The target is Endonuclease III from Gemella, possibly a single domain of it.

Target sequence: MTGLTNKKLNEKAKKVSKYLDRVFPNVECELNFSNNLELIIAVLLSAQCKDEYVNRATVGLFEKYKTIDDYADAKVNDIEKLIKSLGLYKAKSKNIVGMANMLRDVYDYKIPQTREELIKLPGVGRKTANVVLSVGFGIPAIAVDTHVERVTKLMGLVDMNATPLEVEKKLMEIFPMKDWGKIHHQLIHLGRYKLPARGEKDTDPELERLLIE

Starting nanobody, numbered sequentially along the chain: EVQLVESGGGVVQPGGSLRLSCAASGFTFSLYTMYWYRQAAGIERELIASIALLGTTNYVKSVKGRFTISRDNSENTMYLQMNSLRAEDTGLYYCAKLRRPPYYYSTYLGDENLYWGQGTLVTVSS

Structure prediction before any mutation:
């Protein structure tokens, strides 16, 4: 078996990007937020939850709590009541309060703008950090979740045995930096709506060619 | 009215250096991540460097280690120090910012989502 050369991988990435631009031209973060505090909370809440359910829960949450101090001084149980419709809501509530305390006490009321500092926040992993960097601050980053990992492996853009970090690094090598945030959302939509892990696929001839090449 | 004015371009020999400036006005500069793009003849504009509000930088591989992006928020100015210039660095250099306010959730850094300067020409001639 021959693998793709870096030149051939870059050519395939261009074809994939062109396809994604055609079928998902205007994808953006589907979570509702009005500022970076709301963003990081919404992304934290989205762990193992559909964005739709997060968006329903955050209506009441964001109405009641506005500032870092509001969350830092909150009783965890009061937050639980507002987000109890979400999976893992007890852990998520603890993480929100813990995160707000850390933003107040360690980061002087500023949301960190590096991956290394973001991941120190309770409930914030590498994927969440990359979303916050890209969506909230316009810092080029590619978040890798289970959709991104699965579809990029299916398309032969990354090795089948690649770790999420290895997937992230390879995607940064083969896609232009200006597209990293866009590609993340487009790949999620591809995995969610055209190439789901379960259920019927919604393919077309161009996508089928990309899967074989 | 948003204005981004690039300066500092010119003709330089391979291995030489140039420092580009982007003077910004019409928005609160300190609240925005700022970008440098370049465009060689016949090619799409390429994002080459970014600098966040608190100073975090990113670079494409082709310029990393040779170019340094910086900003002075008190002067509403962004800079690009370009060292060890190569023929392939020839092109029109643009500074850019997102059209939308800070914290808006558009992640596209394409032409339609950015305010652009007029560009400054860098020519690296052998």
């Amino acid at each position: 078996m021959t693998g793709l050369t870096n030149k051939k991988l870059n050519e395939k990435a261009k074809k994939v990007s062109k396809y994604l631009d055609r079928v998902f031209p205007n994808v953006e973060c589907e979570l509702n937020f009005s500022n970076n505090l709301e963003l990081i909370i919404a992304v934290l809440l989205s762990a193992q939850c559909k964005d739709e359910y997060v968006n329903r829960a955050t209506v009441g949450l964001f109405e009641k709590y506005k500032t870092i101090d509001d969350y830092a001084d909150a009783k965890v149980n009061d937050i639980e009541k507002l987000i109890k419709s979400l999976g893992l809501y007890k852990a998520k509530s603890k993480n929100i309060v813990g995160m707000a305390n850390m933003l107040r006490d360690v980061y002087d009321y500023k949301i960190p703008q590096t991956r290394e500092e973001l991941i120190k926040l309770p409930g914030v992993g590498r994927k969440t950090a990359n979303v916050v960097l890209s969506v909230g601050f316009g810092i080029p980053a590619i978040a890798v979740d289970t959709h991104v990992e699965r579809v990029t492996k299916l398309m032969g853009l990354v090795d089948m045995n690649a770790t999420p970090l290895e997937v992230e690094k390879k995607l940064m090598e083969i896609f232009p930096m200006k597209d990293w945030g866009k590609i993340h959302h487009q790949l999620i939509h591809l995995g969610r709506y055209k190439l789901p892990a379960r259920g019927e696929k919604d393919t077309d001839p161009e996508l089928e060619r990309l899967l074989i090449e | 009215e948003v204005q981004l004015v690039e300066s500092g371009g010119g003709v330089v020999q391979p291995g030489g250096s140039l420092r580009l400036s982007c003077a910004a006005s019409g928005f609160t500069f300190s609240l925005y991540t700022m970008y440098w793009y370049r465009q060689a003849a016949g090619i799409e504009r390429e994002l080459i460097a970014s600098i966040a509000l608190l100073g975090t930088t990113n670079y494409v591989k082709s310029v990393k280690g040779r170019f340094t992006i910086s900003r002075d928020n008190s002067e509403n100015t962004m800079y690009l120090q370009m060292n060890s210039l190569r023929a392939e660095d020839t092109g029109l250099y643009y500074c850019a910012k997102l059209r939308r306010p800070p914290y808006y959730y558009s992640t596209y850094l394409g032409d339609e989502n950015l305010y652009w300067g007029q560009g400054t020409l860098v020519t690296v001639s052998s």

All structures and binding effects here are predictions drawn from modelled interfaces, not measurements.

## Variant 1: position 59

The CDR2 substitution p.Tyr59Val ranks lower than the starting design. Tyr59 only grazes target Met177, and the variant cannot be placed reliably on the target, so the contacts do not explain the loss. The starting design remains the current lead.

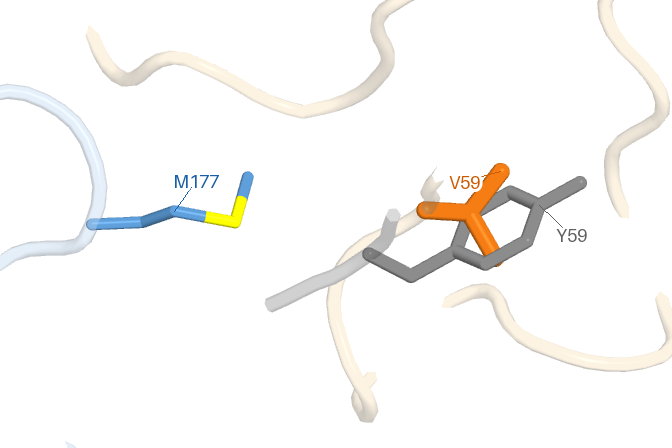
The p.Tyr59Val site beside target Met177, with the old side chain gray, the new one orange and target residues blue. Each close-up shows one of several predicted models, with close polar atoms joined by dashes; only those that persist from model to model count as bonds in the text.

## Variant 2: positions 50 and 53

Together, p.Ser50Arg and p.Leu53Gln in CDR2 are predicted to be very harmful. In the current lead, Ser50 rests against target Pro140 and Leu53 against target Gln113. The variant has no dependable pose. Arginine may be too large for the serine's space, but the two effects cannot be separated.

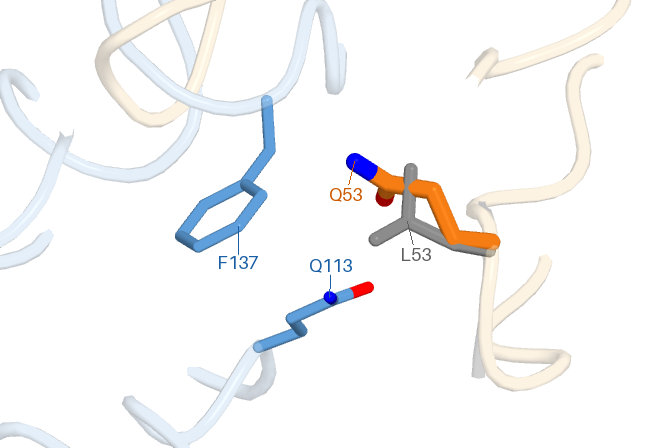
The p.Leu53Gln substitution, overlaid on the earlier pose, with target Gln113 and Phe137.

## Variant 3: position 54

With p.Leu54Asn in CDR2, the nanobody is expected to be a weaker binder. Leu54 lies against target Gln113 and hydrogen-bonds to it through its own backbone. The variant's placement is uncertain, but asparagine could in principle keep that bond, which suggests that leucine's nonpolar packing matters.

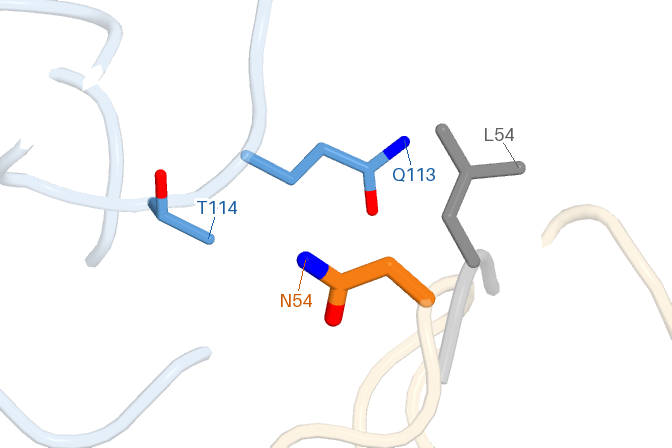
The p.Leu54Asn site with target Gln113 and Thr114.

## Variant 4: positions 105 and 109

The CDR3 pair p.Tyr105Val and p.Leu109Tyr ranks far worse. Beforehand, Tyr105 makes marginal contact with target Val135, and Leu109 leans on target Lys178. Afterwards, no clear binding arrangement emerges. Removing one aromatic ring, adding the other, or both could be responsible.

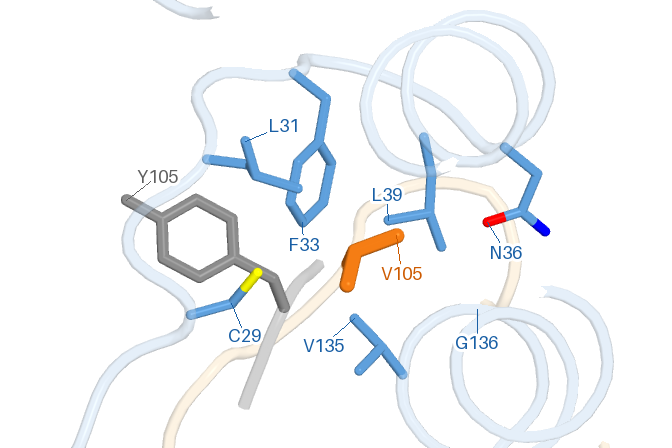
The p.Tyr105Val site with target residues including Phe33, Val135 and Gly136.

## Variant 5: positions 33 and 105

Combining p.Thr33Phe in CDR1 with p.Tyr105Phe in CDR3 is predicted to diminish binding sharply. Thr33 hydrogen-bonds to the backbone of target Phe137, whereas Tyr105 only brushes target Val135. Phenylalanine cannot make a hydroxyl's hydrogen bond, so position 33 is a plausible cause, though the substitutions are not isolated and the variant's pose is unresolved.

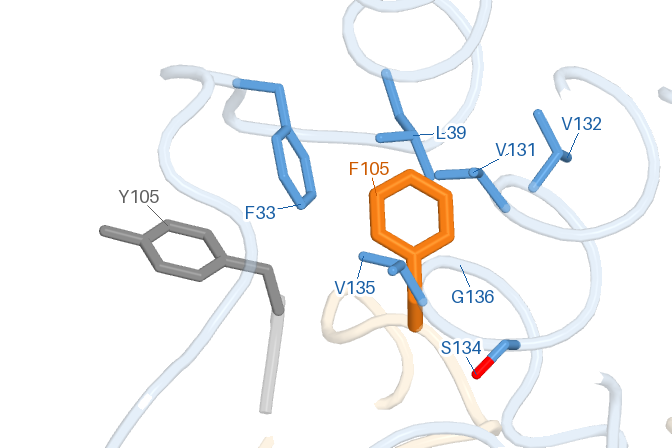
The p.Tyr105Phe substitution, overlaid on the earlier pose, near target Phe33, Ser134 and Val135.

## Variant 6: position 58

The CDR2 substitution p.Asn58Val ranks far higher and becomes the current lead. Asn58 sits against target Pro140; valine keeps that contact and also reaches target Met177. Both partners are nonpolar, so the gain probably comes from replacing an amide, which is costly to bury without hydrogen bonds, with a small hydrocarbon side chain.

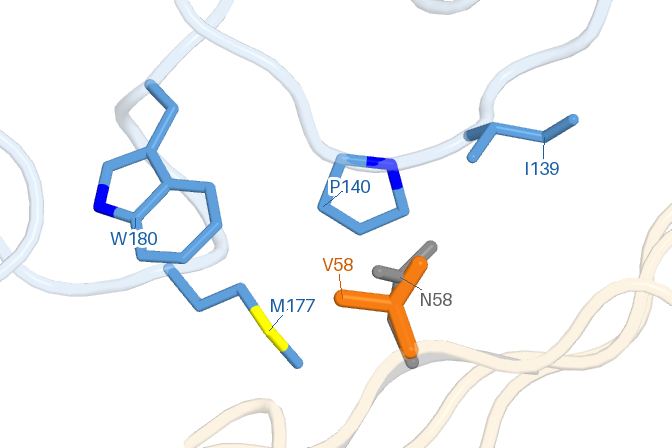
The p.Asn58Val site with target Ile139, Pro140, Met177 and Trp180.

## Variant 7: positions 33 and 106

A variant carrying p.Thr33His in CDR1 and p.Ser106His in CDR3 is expected to be a much weaker binder than the current lead. It replaces the threonine that bonds to the backbone of target Phe137 and a serine that skims target Glu28 and Ser134. No reliable pose results. As in variant 5, a ring at position 33 accompanies a large loss, suggesting limited room there, although each case includes a second substitution.

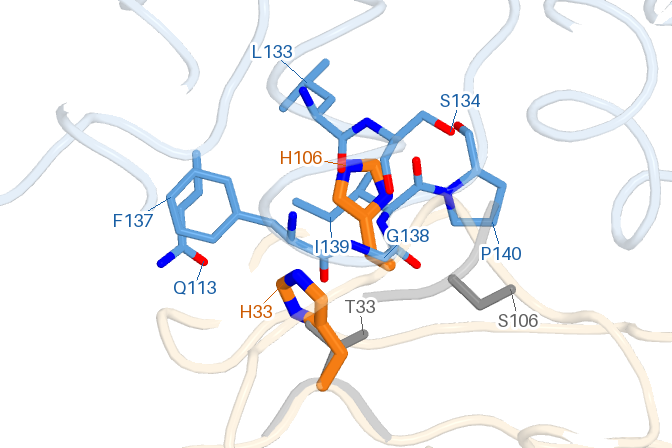
The p.Thr33His and p.Ser106His variant, overlaid on the earlier pose, near target Ser134, Phe137 and Gly138.

## Variant 8: position 106

On its own, p.Ser106Gln is predicted to be harmless, leaving the rank about level. Glutamine settles against target Glu28, which serine hardly reaches. The added contact may be offset by the cost of ordering a flexible side chain, and the substitution is not carried forward.

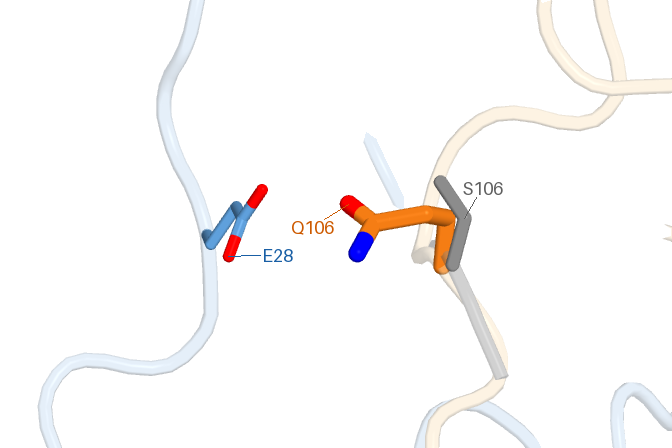
The p.Ser106Gln site beside target Glu28.

## Variant 9: position 107

In CDR3, p.Thr107Gly is predicted to boost binding greatly. Thr107 presses against target Gly181 and His185 and shares a backbone-to-backbone hydrogen bond with target Lys182, all in a helix. Glycine makes only faint contact with target Ser134, Val135 and Gly181.

The gains appear nearby: binder Tyr103 now meets target Phe33, while binder Ser106 rests on target Glu28 and bonds through its backbone to target His185. Glycine's small size and backbone freedom probably let the loop seat more closely. The substitution joins p.Asn58Val in the current lead.

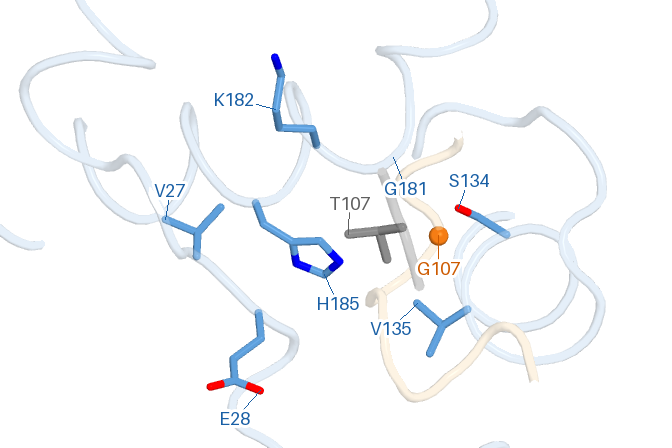
The p.Thr107Gly site with target residues including Gly181, Lys182 and His185.

## Variant 10: position 58

The p.Val58Ala variant ranks about the same as the current lead. In that lead, Val58 packs only against target Pro140, and alanine does likewise. This suggests that the earlier gain owes more to removing the amide than to reaching target Met177. Valine is retained.

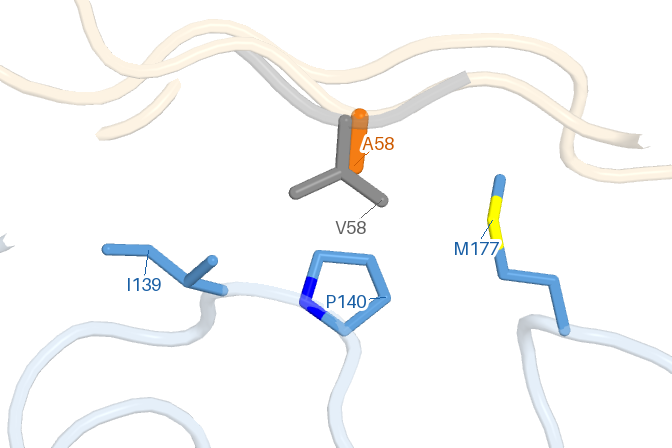
The p.Val58Ala site with target Ile139, Pro140 and Met177.

## Variant 11: positions 52 and 106

Pairing p.Ala52Thr in CDR2 with p.Ser106Asn in CDR3 is predicted to be strongly harmful. Thr52 keeps alanine's contact with target Ile139 and adds a hydrogen bond to target Gln113. Asn106 preserves serine's contacts with target Glu28, Cys29 and His185 and adds a backbone bond to target Val135. Binder Val60 also gains contact with target Met177.

However, binder Ser50 loses its packing against target Pro140, and binder Thr56 loses its bond to the backbone of target Gln113. The branched threonine may displace its CDR2 neighbours, though neither substitution is tested alone. New hydrogen bonds need not compensate for a disturbed fit.

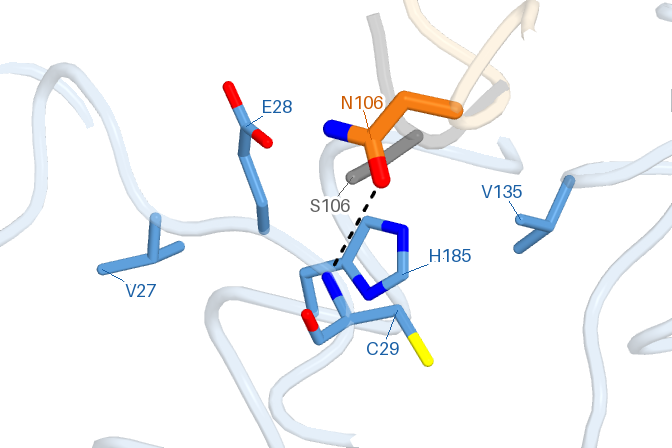
The p.Ser106Asn site with target Val27, Glu28, Cys29, Val135 and His185.

## Variant 12: position 109

The CDR3 substitution p.Leu109Thr ranks worse. Leu109 lies along target Lys178, and their backbones share a hydrogen bond. Threonine bonds to that lysine's backbone but loses the packing, probably because it offers less nonpolar surface to the lysine's hydrocarbon stem.

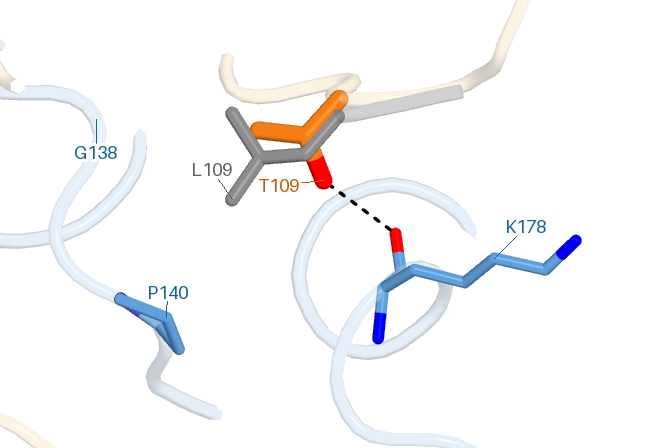
The p.Leu109Thr site with target Gly138, Pro140 and Lys178.

## Variant 13: positions 106 and 108

Introduced together in CDR3, p.Ser106Arg and p.Tyr108Ile are predicted to be harmless, with no clear benefit. Arg106 gives up serine's packing against target Glu28 for target Cys29 and Phe33, and adds a bond to the backbone of target Leu31. Ile108 keeps tyrosine's contact with target Lys182 but exchanges target Lys178 and Asp179 for His185.

Elsewhere, binder Tyr103 gains a bond to the backbone of target Ser34, while binder Leu109 stops packing against target Lys178. Gains and losses appear to cancel, and neither substitution is kept.

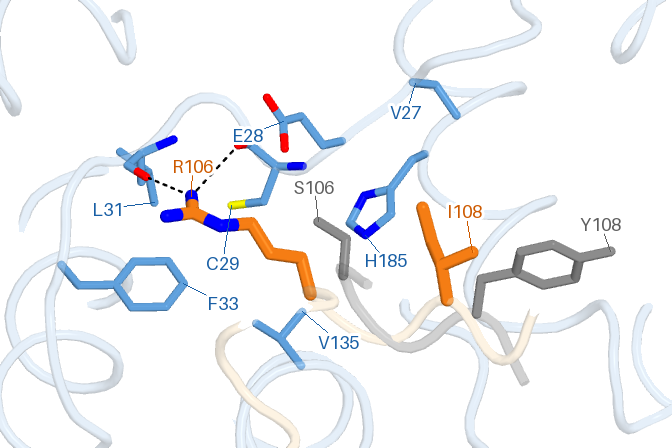
The p.Ser106Arg and p.Tyr108Ile sites with target residues including Cys29, Leu31, Phe33 and His185.

## Variant 14: position 59

With p.Tyr59Phe, the rank is essentially unchanged, and the current lead stands. Both rings only graze target Met177. Given the loss with valine, the hydroxyl seems dispensable, while the ring may support the nanobody's own structure.

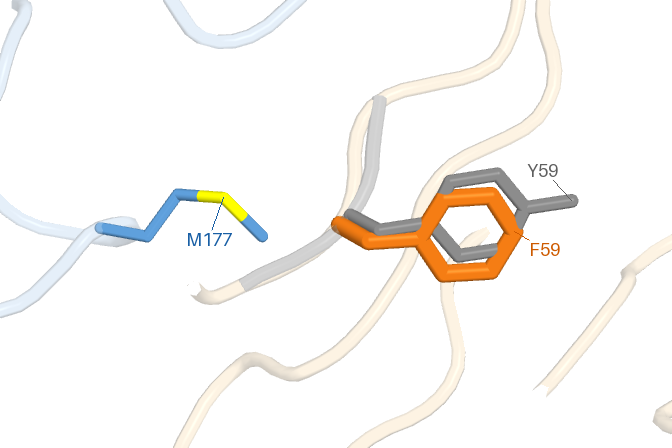
The p.Tyr59Phe site beside target Met177.

## Variant 15: positions 53 and 106

The variant combining p.Leu53Pro in CDR2 and p.Ser106Tyr in CDR3 is expected to be a stronger binder, and both substitutions are kept. Proline largely gives up leucine's contact with target Gln113. Tyr106 loses serine's bond to the backbone of target Cys29 but spreads across target Val27, Glu28, Cys29, Phe33 and His185, keeping its backbone bond to the histidine.

Binder Tyr35 and Tyr108 gain packing against target Gly138 and Val27, respectively, and binder Tyr103 bonds to the backbone of target Ser34. The broad aromatic contact is a plausible source of the gain, but proline could also contribute by stiffening CDR2.

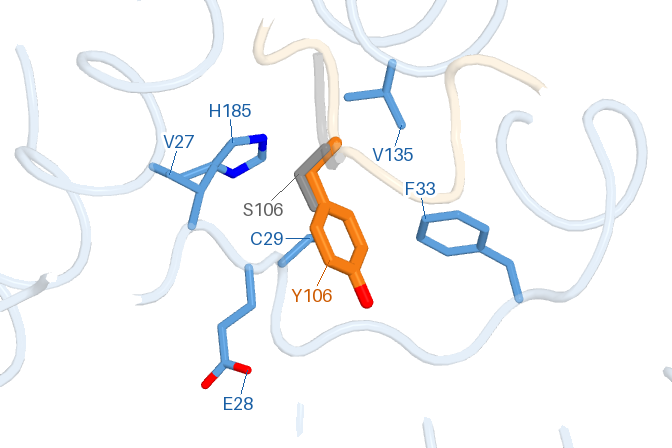
The p.Ser106Tyr site with target Val27, Glu28, Cys29, Phe33, Val135 and His185.

## Final design and target preferences

Variant 15 is the best overall and ranks far higher than the start. It carries p.Leu53Pro, p.Asn58Val, p.Ser106Tyr and p.Thr107Gly.

Final sequence: EVQLVESGGGVVQPGGSLRLSCAASGFTFSLYTMYWYRQAAGIERELIASIAPLGTTVYVKSVKGRFTISRDNSENTMYLQMNSLRAEDTGLYYCAKLRRPPYYYYGYLGDENLYWGQGTLVTVSS

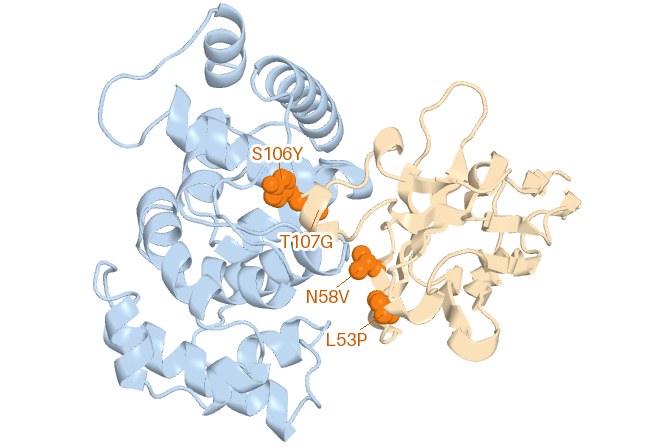
The final complex, with the target pale blue, the binder pale orange and side chains that differ from the start as orange spheres.

In the modelled interface, binder Thr33 and Tyr35 hydrogen-bond to the target backbone at Phe137 and Gly138, while CDR2 covers target Gln113, Ile139 and Pro140. Binder Pro102 lies over target Gly136 to Gly138, and binder Tyr103, Tyr106 and Tyr108 span the surface from target Val27 and Phe33 to Lys182 and His185. Target Lys178 is held by packing from binder Tyr37, Leu47 and Leu109 and by salt bridges from binder Glu44 and Asp111.

The predictions most clearly favor a small nonpolar residue at binder position 58 and glycine at 107. They also favor keeping leucine at 54 and 109 and an aromatic ring at 59. Position 106 accepts several side chains, with tyrosine preferred in combination with proline at 53. They disfavor asparagine at 54 or 58, threonine at 107 or 109, and valine at 59. On the weaker evidence of paired substitutions, they also argue against enlarging binder Thr33, Ser50 or Ala52, or replacing binder Tyr105.